User: The target is an ABC transporter substrate-binding protein from Paenibacillaceae, possibly a single domain of it.

Target sequence: MDSYRQKLKDVASLMEQSGEKGKTALFLMTWGKGFNYYGGVRMSPYYKELGFTPFDKMGDYGEISLEGVSELNPDYIFLGEDFTRSADVALKELEQNPVWKNLRAVKNNRVFVVDTEIMGPLAMGQYKGLDVIESIMKGGK

Starting minibinder: SLKFDPPNDAQIRQHILHGMRDIIRDYKRLPGFPKKDQIEALEEMIDYLEEYIEIVEKSKDPKIQALLGTLKAMLAIIEAKLEEVKNSN

The two are predicted to dock like this:
């Protein structure tokens, strides 16, 4: 756990150095014709510690439509891949949708397929999420 | 208009299933960590399993109710492991 806290500090510094602190983000996975979102206290490492900006009235988790995502127009989208549904398949379908294609995150190549474990409640899974963010900020894909 | 809807029963069920999977993954990872970190992880797992059991016990959804036996079995396993790790040298 101490290594997790150090990693969090290191990646938070990297977010600032890269100029990405303050950018908006949504953590989603596909759900029906829309999305599940994850927010609230469990996502605090990404929002409060790393400095991504959340959206007003975002709860712990629930549902948001593609139209809702479009109105928010986040800088980053992290799209969870789950044991029951491939995010790659969902992305192929979304790429045909004009609303999706017009999103800022899509145009800027800021949509990242991630393991849903990084959105999970446990610190070890969130450590993996810190590795993902670190890789992105260092110019990784 | 509101963009963020609260979870429905199917989403609550999926949330618990994801948490259960994450606990299983972390349990398998425990031997790779110092004793102190193993204890902290096991205590965190117990806290979430107790939360899930509370949700399941209050639910009227049969698919959510069906998780209770598995959650209780997982809790017993994690509690026994915590005692084992605390008593190891």
């Amino acid at each position: 756990m101490d290594s997790y806290r150090q990693k969090l500090k290191d990646v938070a510094s990297l977010m600032e150095q890269s100029g990405e602190k303050g950018k908006t983000a949504l953590f989603l996975m596909t759900w029906g014709k829309g999305f599940n979102y994850y927010g609230g206290v469990r996502m605090s490492p990404y929002y409060k510690e790393l400095g991504f900006t959340p959206f007003d009235k975002m709860g712990d988790y629930g549902e948001i439509s593609l139209e809702g995502v479009s109105e928010l127009n986040p800088d980053y989208i992290f799209l969870g891949e789950d044991f029951t549904r491939s995010a790659d398949v969902a992305l192929k379908e979304l790429e045909q949708n004009p609303v999706w294609k017009n999103l800022r995150a899509v145009k800027n190549n800021r949509v990242f397929v991630v393991d849903t474990e990084i959105m999970g409640p446990l610190a070890m899974g969130q450590y993996k999420g810190l590795d993902v963010i670190e890789s992105i900020m260092k110019g990784g894909k | 208009s509101l963009k963020f809807d609260p979870p429905n029963d199917a989403q609550i069920r999926q949330h618990i299933l994801h948490g259960m999977r994450d606990i299983i993954r972390d349990y398998k990872r425990l031997p790779g960590f110092p004793k102190k970190d193993q204890i902290e992880a096991l205590e965190e797992m117990i806290d979430y399993l107790e939360e899930y059991i509370e949700i399941v016990e209050k639910s009227k959804d049969p698919k959510i109710q069906a998780l209770l036996g598995t959650l209780k079995a997982m809790l017993a396993i994690i509690e026994a492991k915590l005692e084992e790790v605390k008593n190891s040298n």

Advisor: Every structure and outcome here is a prediction, and none rests on measured binding.

User: What does F4→L + D5→V do to the binder?

Advisor: It is expected to hurt, so the starting design remains the parent sequence. In the binder's N-terminal loop, F4 nestles among target L26, Y37, F55, M58, I64 and L72. The smaller leucine keeps only Y37, M58 and I64, suggesting an underfilled hydrophobic patch. V5 also lacks the backbone hydrogen bond to target Y37, so either mutation could contribute.

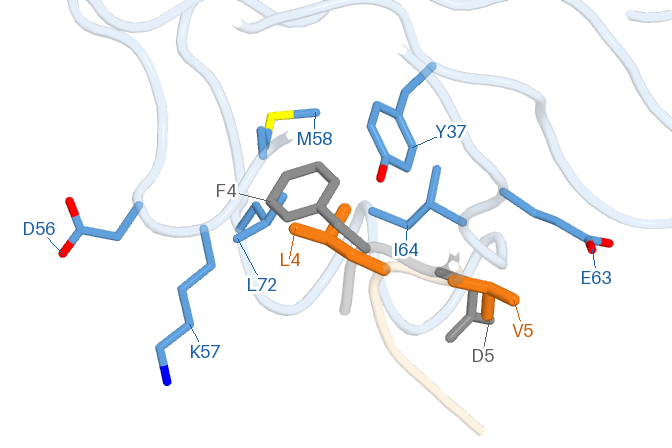
F4→L + D5→V near target Y37, M58, E63 and I64, with old side chains gray, new ones orange and target residues blue. In every panel, a dashed line is a polar contact in that particular model; the text goes by what most predictions agree on, which may be fewer bonds.

User: And F4→L + H18→T?

Advisor: This variant is far less likely to bind, by the model. Binder L4 reaches only target K57 and M58. In the first helix, H18 lies against target M29 and F83 and hydrogen-bonds to D82, whereas the short threonine only grazes that area. Weakening two separate footholds may explain the size of the drop.

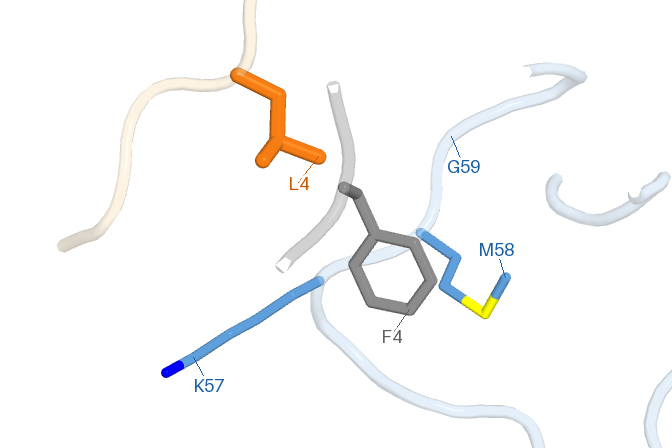
F4→L near target K57, M58 and G59, with the old binder superimposed on the new pose.

User: What about Q11→V?

Advisor: It is superior by the score and becomes the parent sequence. Q11, in the binder's first helix, touches target W31 and hydrogen-bonds to N36. Valine gives up the bond but still touches both, adding target Y61 and E63. A compact nonpolar group seems to suit this aromatic-flanked spot better than a flexible amide.

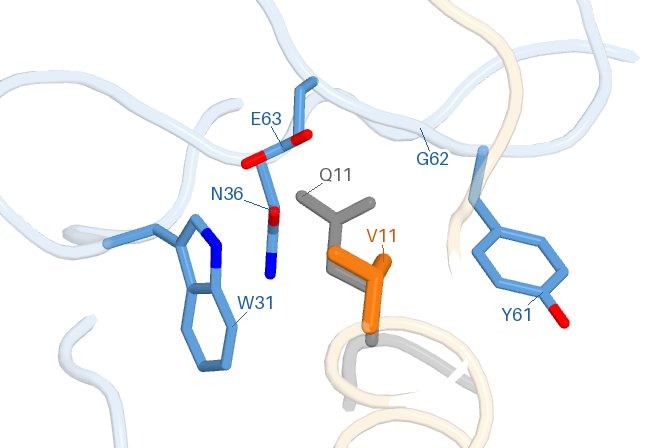
Q11→V among target W31, N36, Y61 and E63.

User: How does F4→I + D22→R fare?

Advisor: The pair is computed to be strongly unfavorable. Binder I4 touches only target Y37 and K57, and neighboring D5 loses its backbone bond to Y37. In the first helix, R22 hydrogen-bonds to the backbone of target T116 but forms no salt bridge with E117. The loosened loop is a plausible cause, though arginine may share the blame.

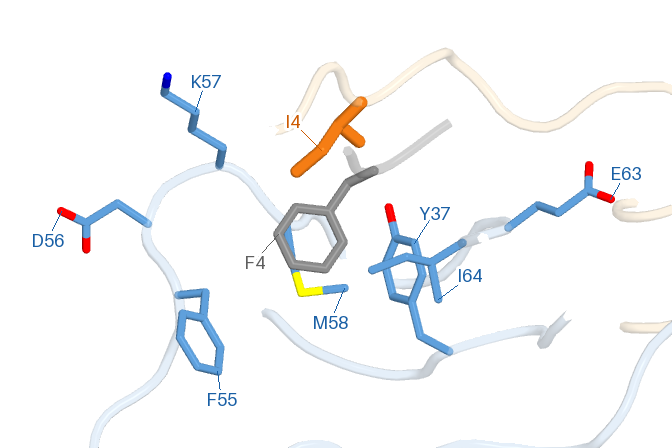
F4→I near target Y37, F55, K57 and M58.

User: What happens with K3→M + N8→R?

Advisor: The score is about level, so the parent sequence stays. Both sit in the binder's opening loop. Methionine forfeits K3's salt bridge to target E71, while arginine turns N8's hydrogen bond with target E63 into a salt bridge. These may offset each other. Binder F4 also slips from target L26, F55 and I64, with no evident net cost.

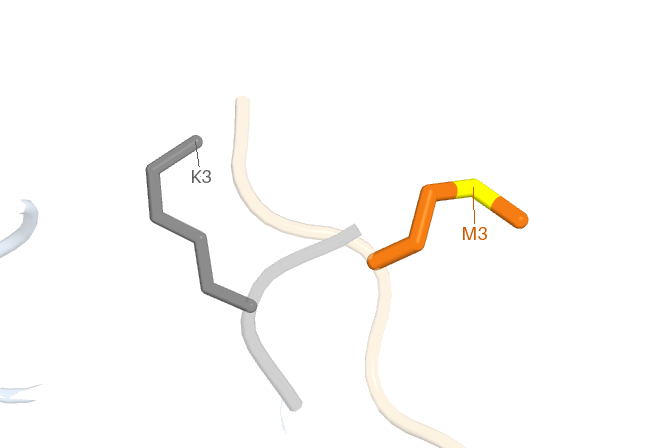
K3→M, with the old binder superimposed on the new pose and no target residue near enough to draw.

User: And L2→R + E44→A?

Advisor: This is expected to help, and both mutations carry forward. Binder position 2, in the loop, has no lasting target contact either way. In the second helix, alanine replaces E44's hydrogen bond to the backbone of target A123 with a light touch on L122. Removing a charge beside a nonpolar loop might help, but the contacts don't clearly explain the gain.

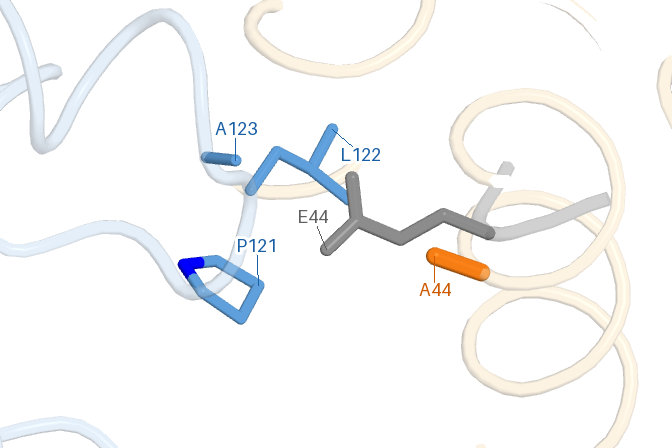
E44→A beside target P121, L122 and A123.

User: What does R21→K + R25→K do?

Advisor: It is computed to be roughly neutral and is not kept. Both lie in the binder's first helix. K21 rests on target F83 as arginine does. K25 retains the salt bridge to target D115 but loses the one to E117. Lysine's similar charge and long stem apparently suffice.

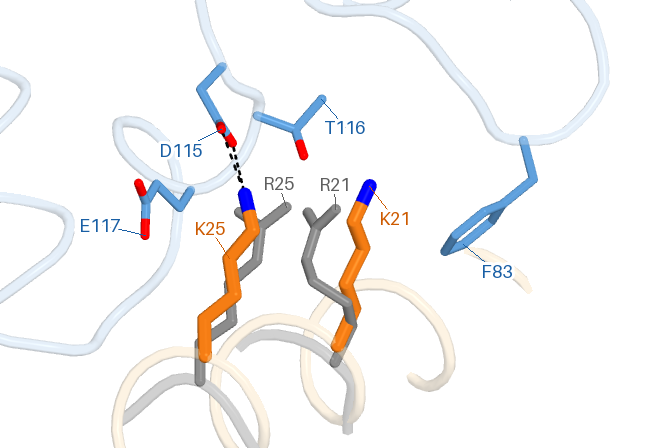
R21→K + R25→K near target F83, D115 and E117.

User: How about D5→R + D22→H?

Advisor: That variant is inferior by the score. Binder R5 preserves the backbone bonds to target Y37 and E63. H22 removes a negative charge near target E117 and hydrogen-bonds to T116, which looks attractive. Elsewhere, binder N8 loses its bond to target E63 and H18 leaves target M29, but the cause of the decline is unclear.

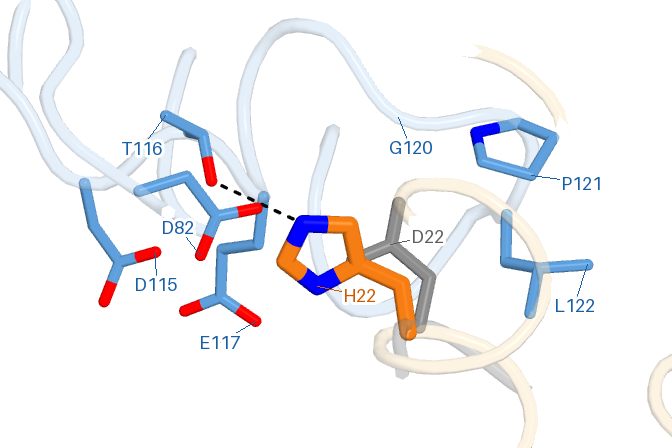
D22→H near target T116, E117 and G120.

User: And H15→V + D22→N?

Advisor: Binding becomes less likely, by the model. H15, in the binder's first helix, hydrogen-bonds to target Y38 and R42 and touches Y61. Valine cannot make those bonds and keeps only Y61. N22 sheds the charge near target E117 and bonds to the G120 backbone. The lost histidine bonds may matter, although neither mutation is tested alone.

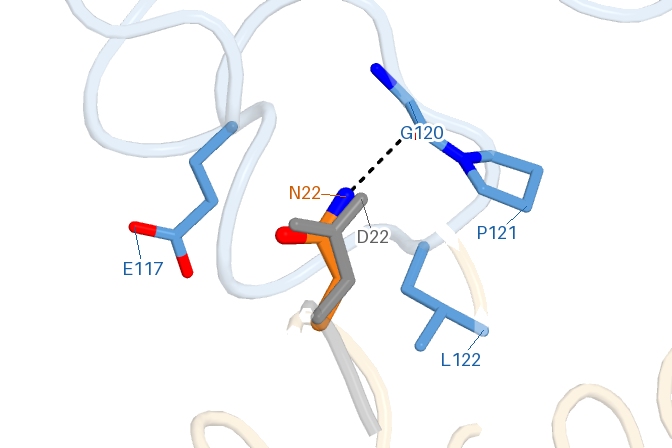
D22→N beside target E117, G120 and L122.

User: What comes of L17→S + R25→A?

Advisor: These first-helix mutations are computed to be unfavorable. Binder S17 still touches target F83, but offers less nonpolar surface than leucine. A25 loses the salt bridges to target D115 and E117 and only brushes E117. Shrinking both side chains probably leaves this stretch poorly covered.

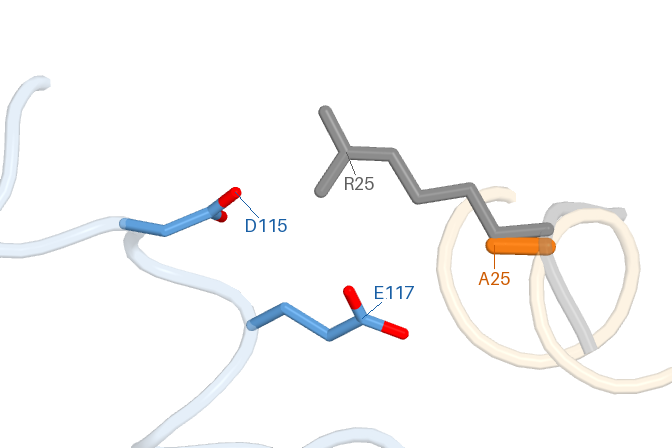
R25→A near target D115 and E117.

User: What about Q14→F + R25→L?

Advisor: The combination is expected to hurt. In the binder's first helix, Q14 touches target W31 and F83 and hydrogen-bonds to D82. Phenylalanine lies against target M29 and W31 instead, while binder H18 loses M29 and F83, perhaps crowded out by the ring. L25 touches target E117 but cannot form salt bridges, so either mutation may be responsible.

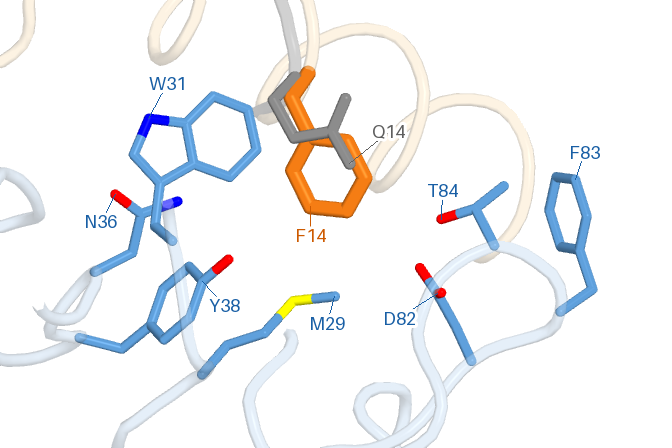
Q14→F near target M29, W31, D82 and F83.

User: And D26→S + F33→H?

Advisor: This variant is more likely to bind, by the model, and becomes the parent sequence. D26, in the binder's first helix, puts a negative charge near target E117 while pressing on L122 and M124. The small, neutral serine just skims them. In the following loop, H33 keeps phenylalanine's contact with target M124. Relief of repulsion is a reasonable explanation, though the mutations are not separated.

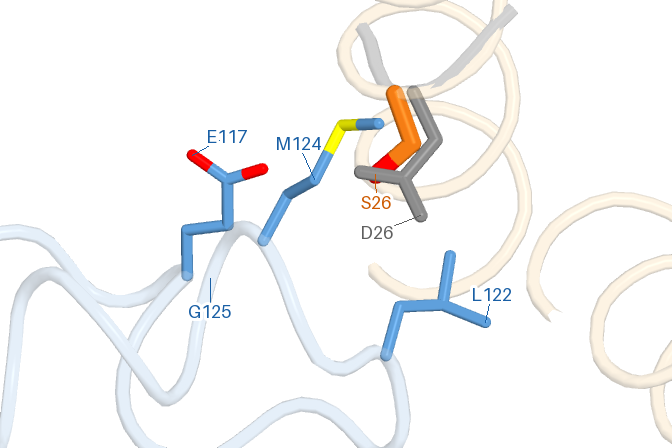
D26→S near target E117, L122 and M124.

User: How does F4→I + L17→E compare?

Advisor: By the score, it is inferior to the parent sequence. Binder I4 holds target Y37, M58, I64 and L72 but misses L26 and F55, which the phenyl ring reaches. Binder E17 leans on target F83, which leucine only grazes, bringing a charge against a nonpolar ring. Both changes could be costly.

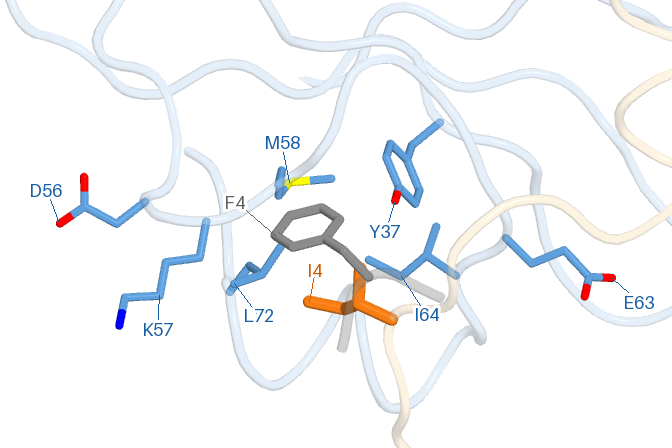
F4→I among target Y37, M58, I64 and L72.

User: What does D5→H + R25→Y do?

Advisor: It is expected to make little difference and is not adopted. Binder H5 keeps the bonds to target Y37 and E63, which use the backbone rather than the side chain. Y25 lies against target E117 without arginine's salt bridges. Those bridges therefore seem dispensable here, perhaps because the large ring supplies contact in their place.

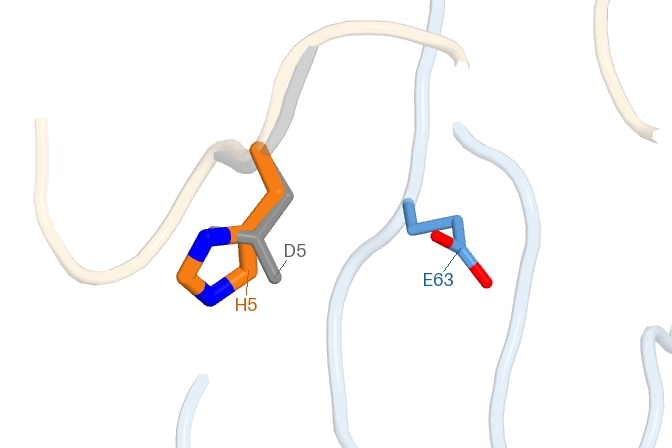
D5→H beside target E63.

User: And Y52→G?

Advisor: The score is essentially unchanged, and the parent sequence stands. Y52, in the binder's second helix, only brushes target R42, and glycine has no persistent contact. The tyrosine seems to add little to the interface, though glycine generally makes helices less stable.

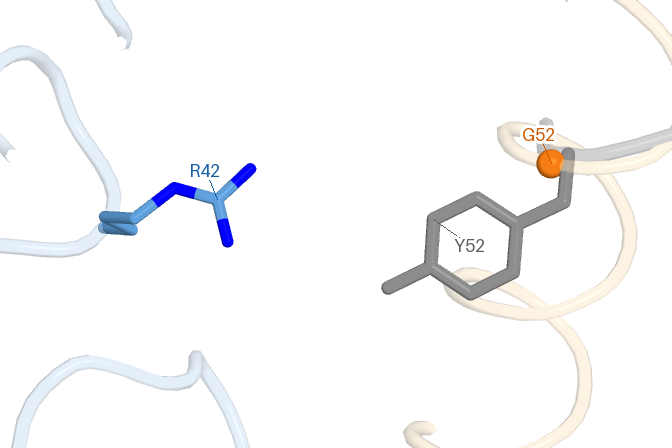
Y52→G near target R42.

User: What about D5→T + R21→M?

Advisor: The pair is computed to be about neutral and is left behind. Binder T5 keeps the backbone pairing with target E63 but loses the bond to Y37. M21 gives up arginine's contact with target F83. Neither lost interaction appears essential.

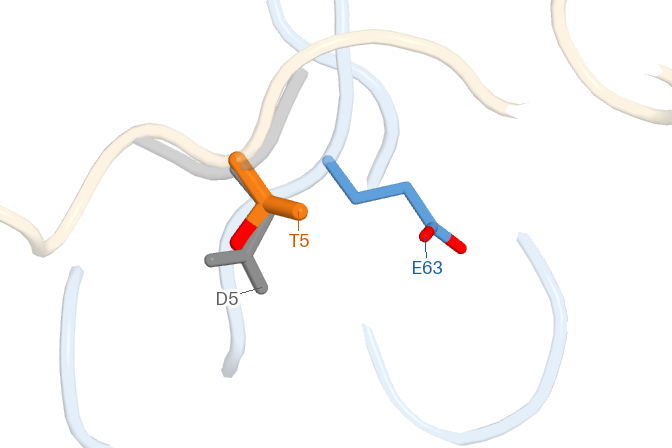
D5→T beside target E63.

User: How does A10→P + V11→T fare?

Advisor: It is far inferior by the score. At the start of the binder's first helix, P10 has only a glancing contact with target W31, where alanine sits snugly. T11 resembles valine in shape but carries a hydroxyl, and it loses target Y61. Binder K3 also leaves target E71 and L72. A polar group may be unwelcome at position 11, though proline could contribute.

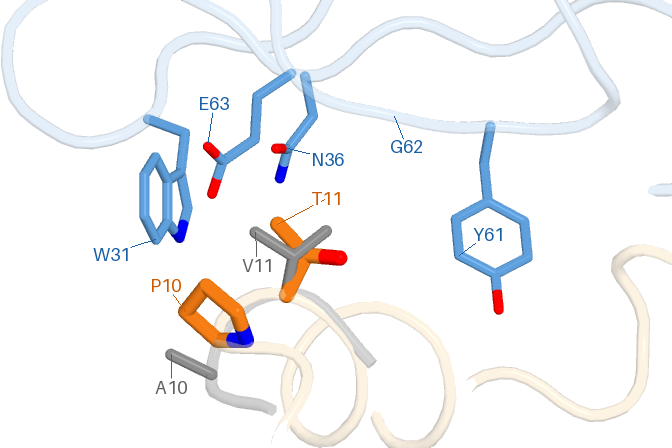
A10→P + V11→T near target W31, N36, Y61 and E63.

User: And A10→P + R21→L?

Advisor: Binding is about as likely as before, by the model, so the parent sequence is retained. Binder P10 rests on target W31 and L21 on target F83, like the residues they replace. Proline is often tolerated in a helix's first turn. That points toward V11→T as the main problem in the previous variant, without proving it.

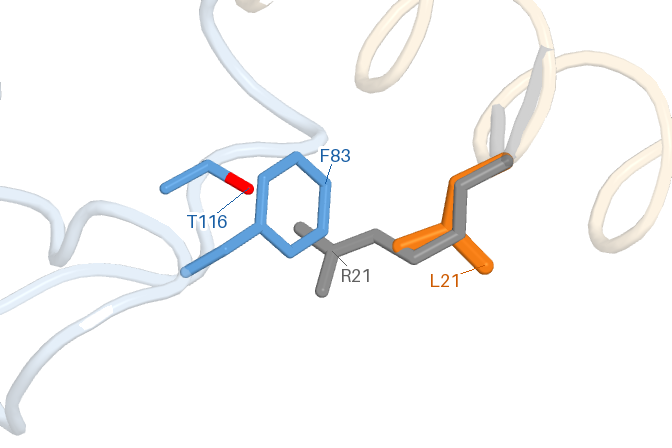
R21→L near target F83 and T116.

User: What happens with V11→M + S26→M?

Advisor: This is expected to hurt considerably. Binder M11 keeps target W31, N36 and E63 but trades Y61 for G62, and binder N8 loses its bond to E63. M26 settles against target L122 and M124. The longer chain may fit poorly where valine sits, though added bulk at position 26 could also be at fault.

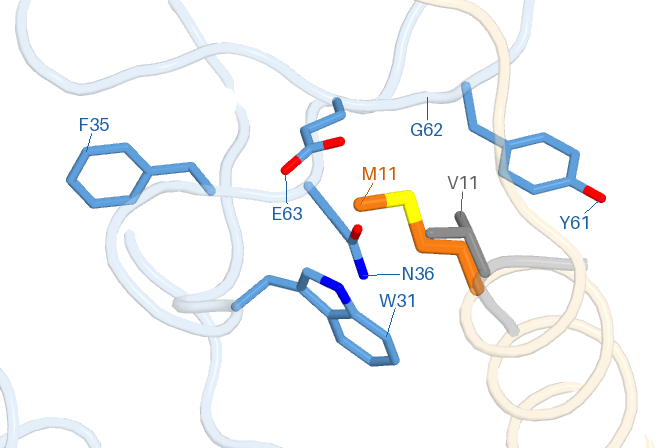
V11→M among target W31, N36, G62 and E63.

User: Which design is best overall?

Advisor: It is the one carrying L2→R + Q11→V + D26→S + F33→H + E44→A. It is far superior to the start by the score, and its interface is predicted with confidence.

Final sequence: SRKFDPPNDAVIRQHILHGMRDIIRSYKRLPGHPKKDQIEALEAMIDYLEEYIEIVEKSKDPKIQALLGTLKAMLAIIEAKLEEVKNSN

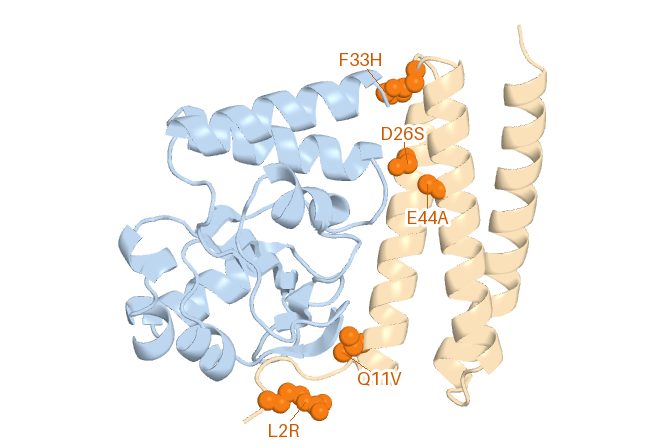
The final complex, with the target pale blue, the binder pale orange and side chains that differ from the start as orange spheres.

User: What does this target want from a binder?

Advisor: The predictions favor phenylalanine at binder position 4, filling the patch around target Y37, F55, M58 and I64. Every variant with leucine or isoleucine there ranks lower, though each has another mutation. Position 5 pairs with target E63 through its backbone and accepts histidine or threonine.

Along the first helix, they favor compact, nonpolar valine at 11, between target W31 and Y61, the only gain traced to a single mutation. They also support keeping Q14 against target W31, H15 by Y38 and Y61, and H18 by D82 and F83. Position 21 is permissive. At 25, facing target D115 and E117, arginine, lysine and tyrosine all appear acceptable, while variants with alanine or leucine fall behind.

Near target L122, small uncharged residues at binder positions 26 and 44 accompany predicted gains. Removing acids is no general rule, however, since every variant replacing binder D22 ranks lower. The predictions argue against smaller aliphatic residues at 4, polar or long ones at 11, and giving up the histidines at 15 and 18, with the caution that this evidence comes largely from paired mutations.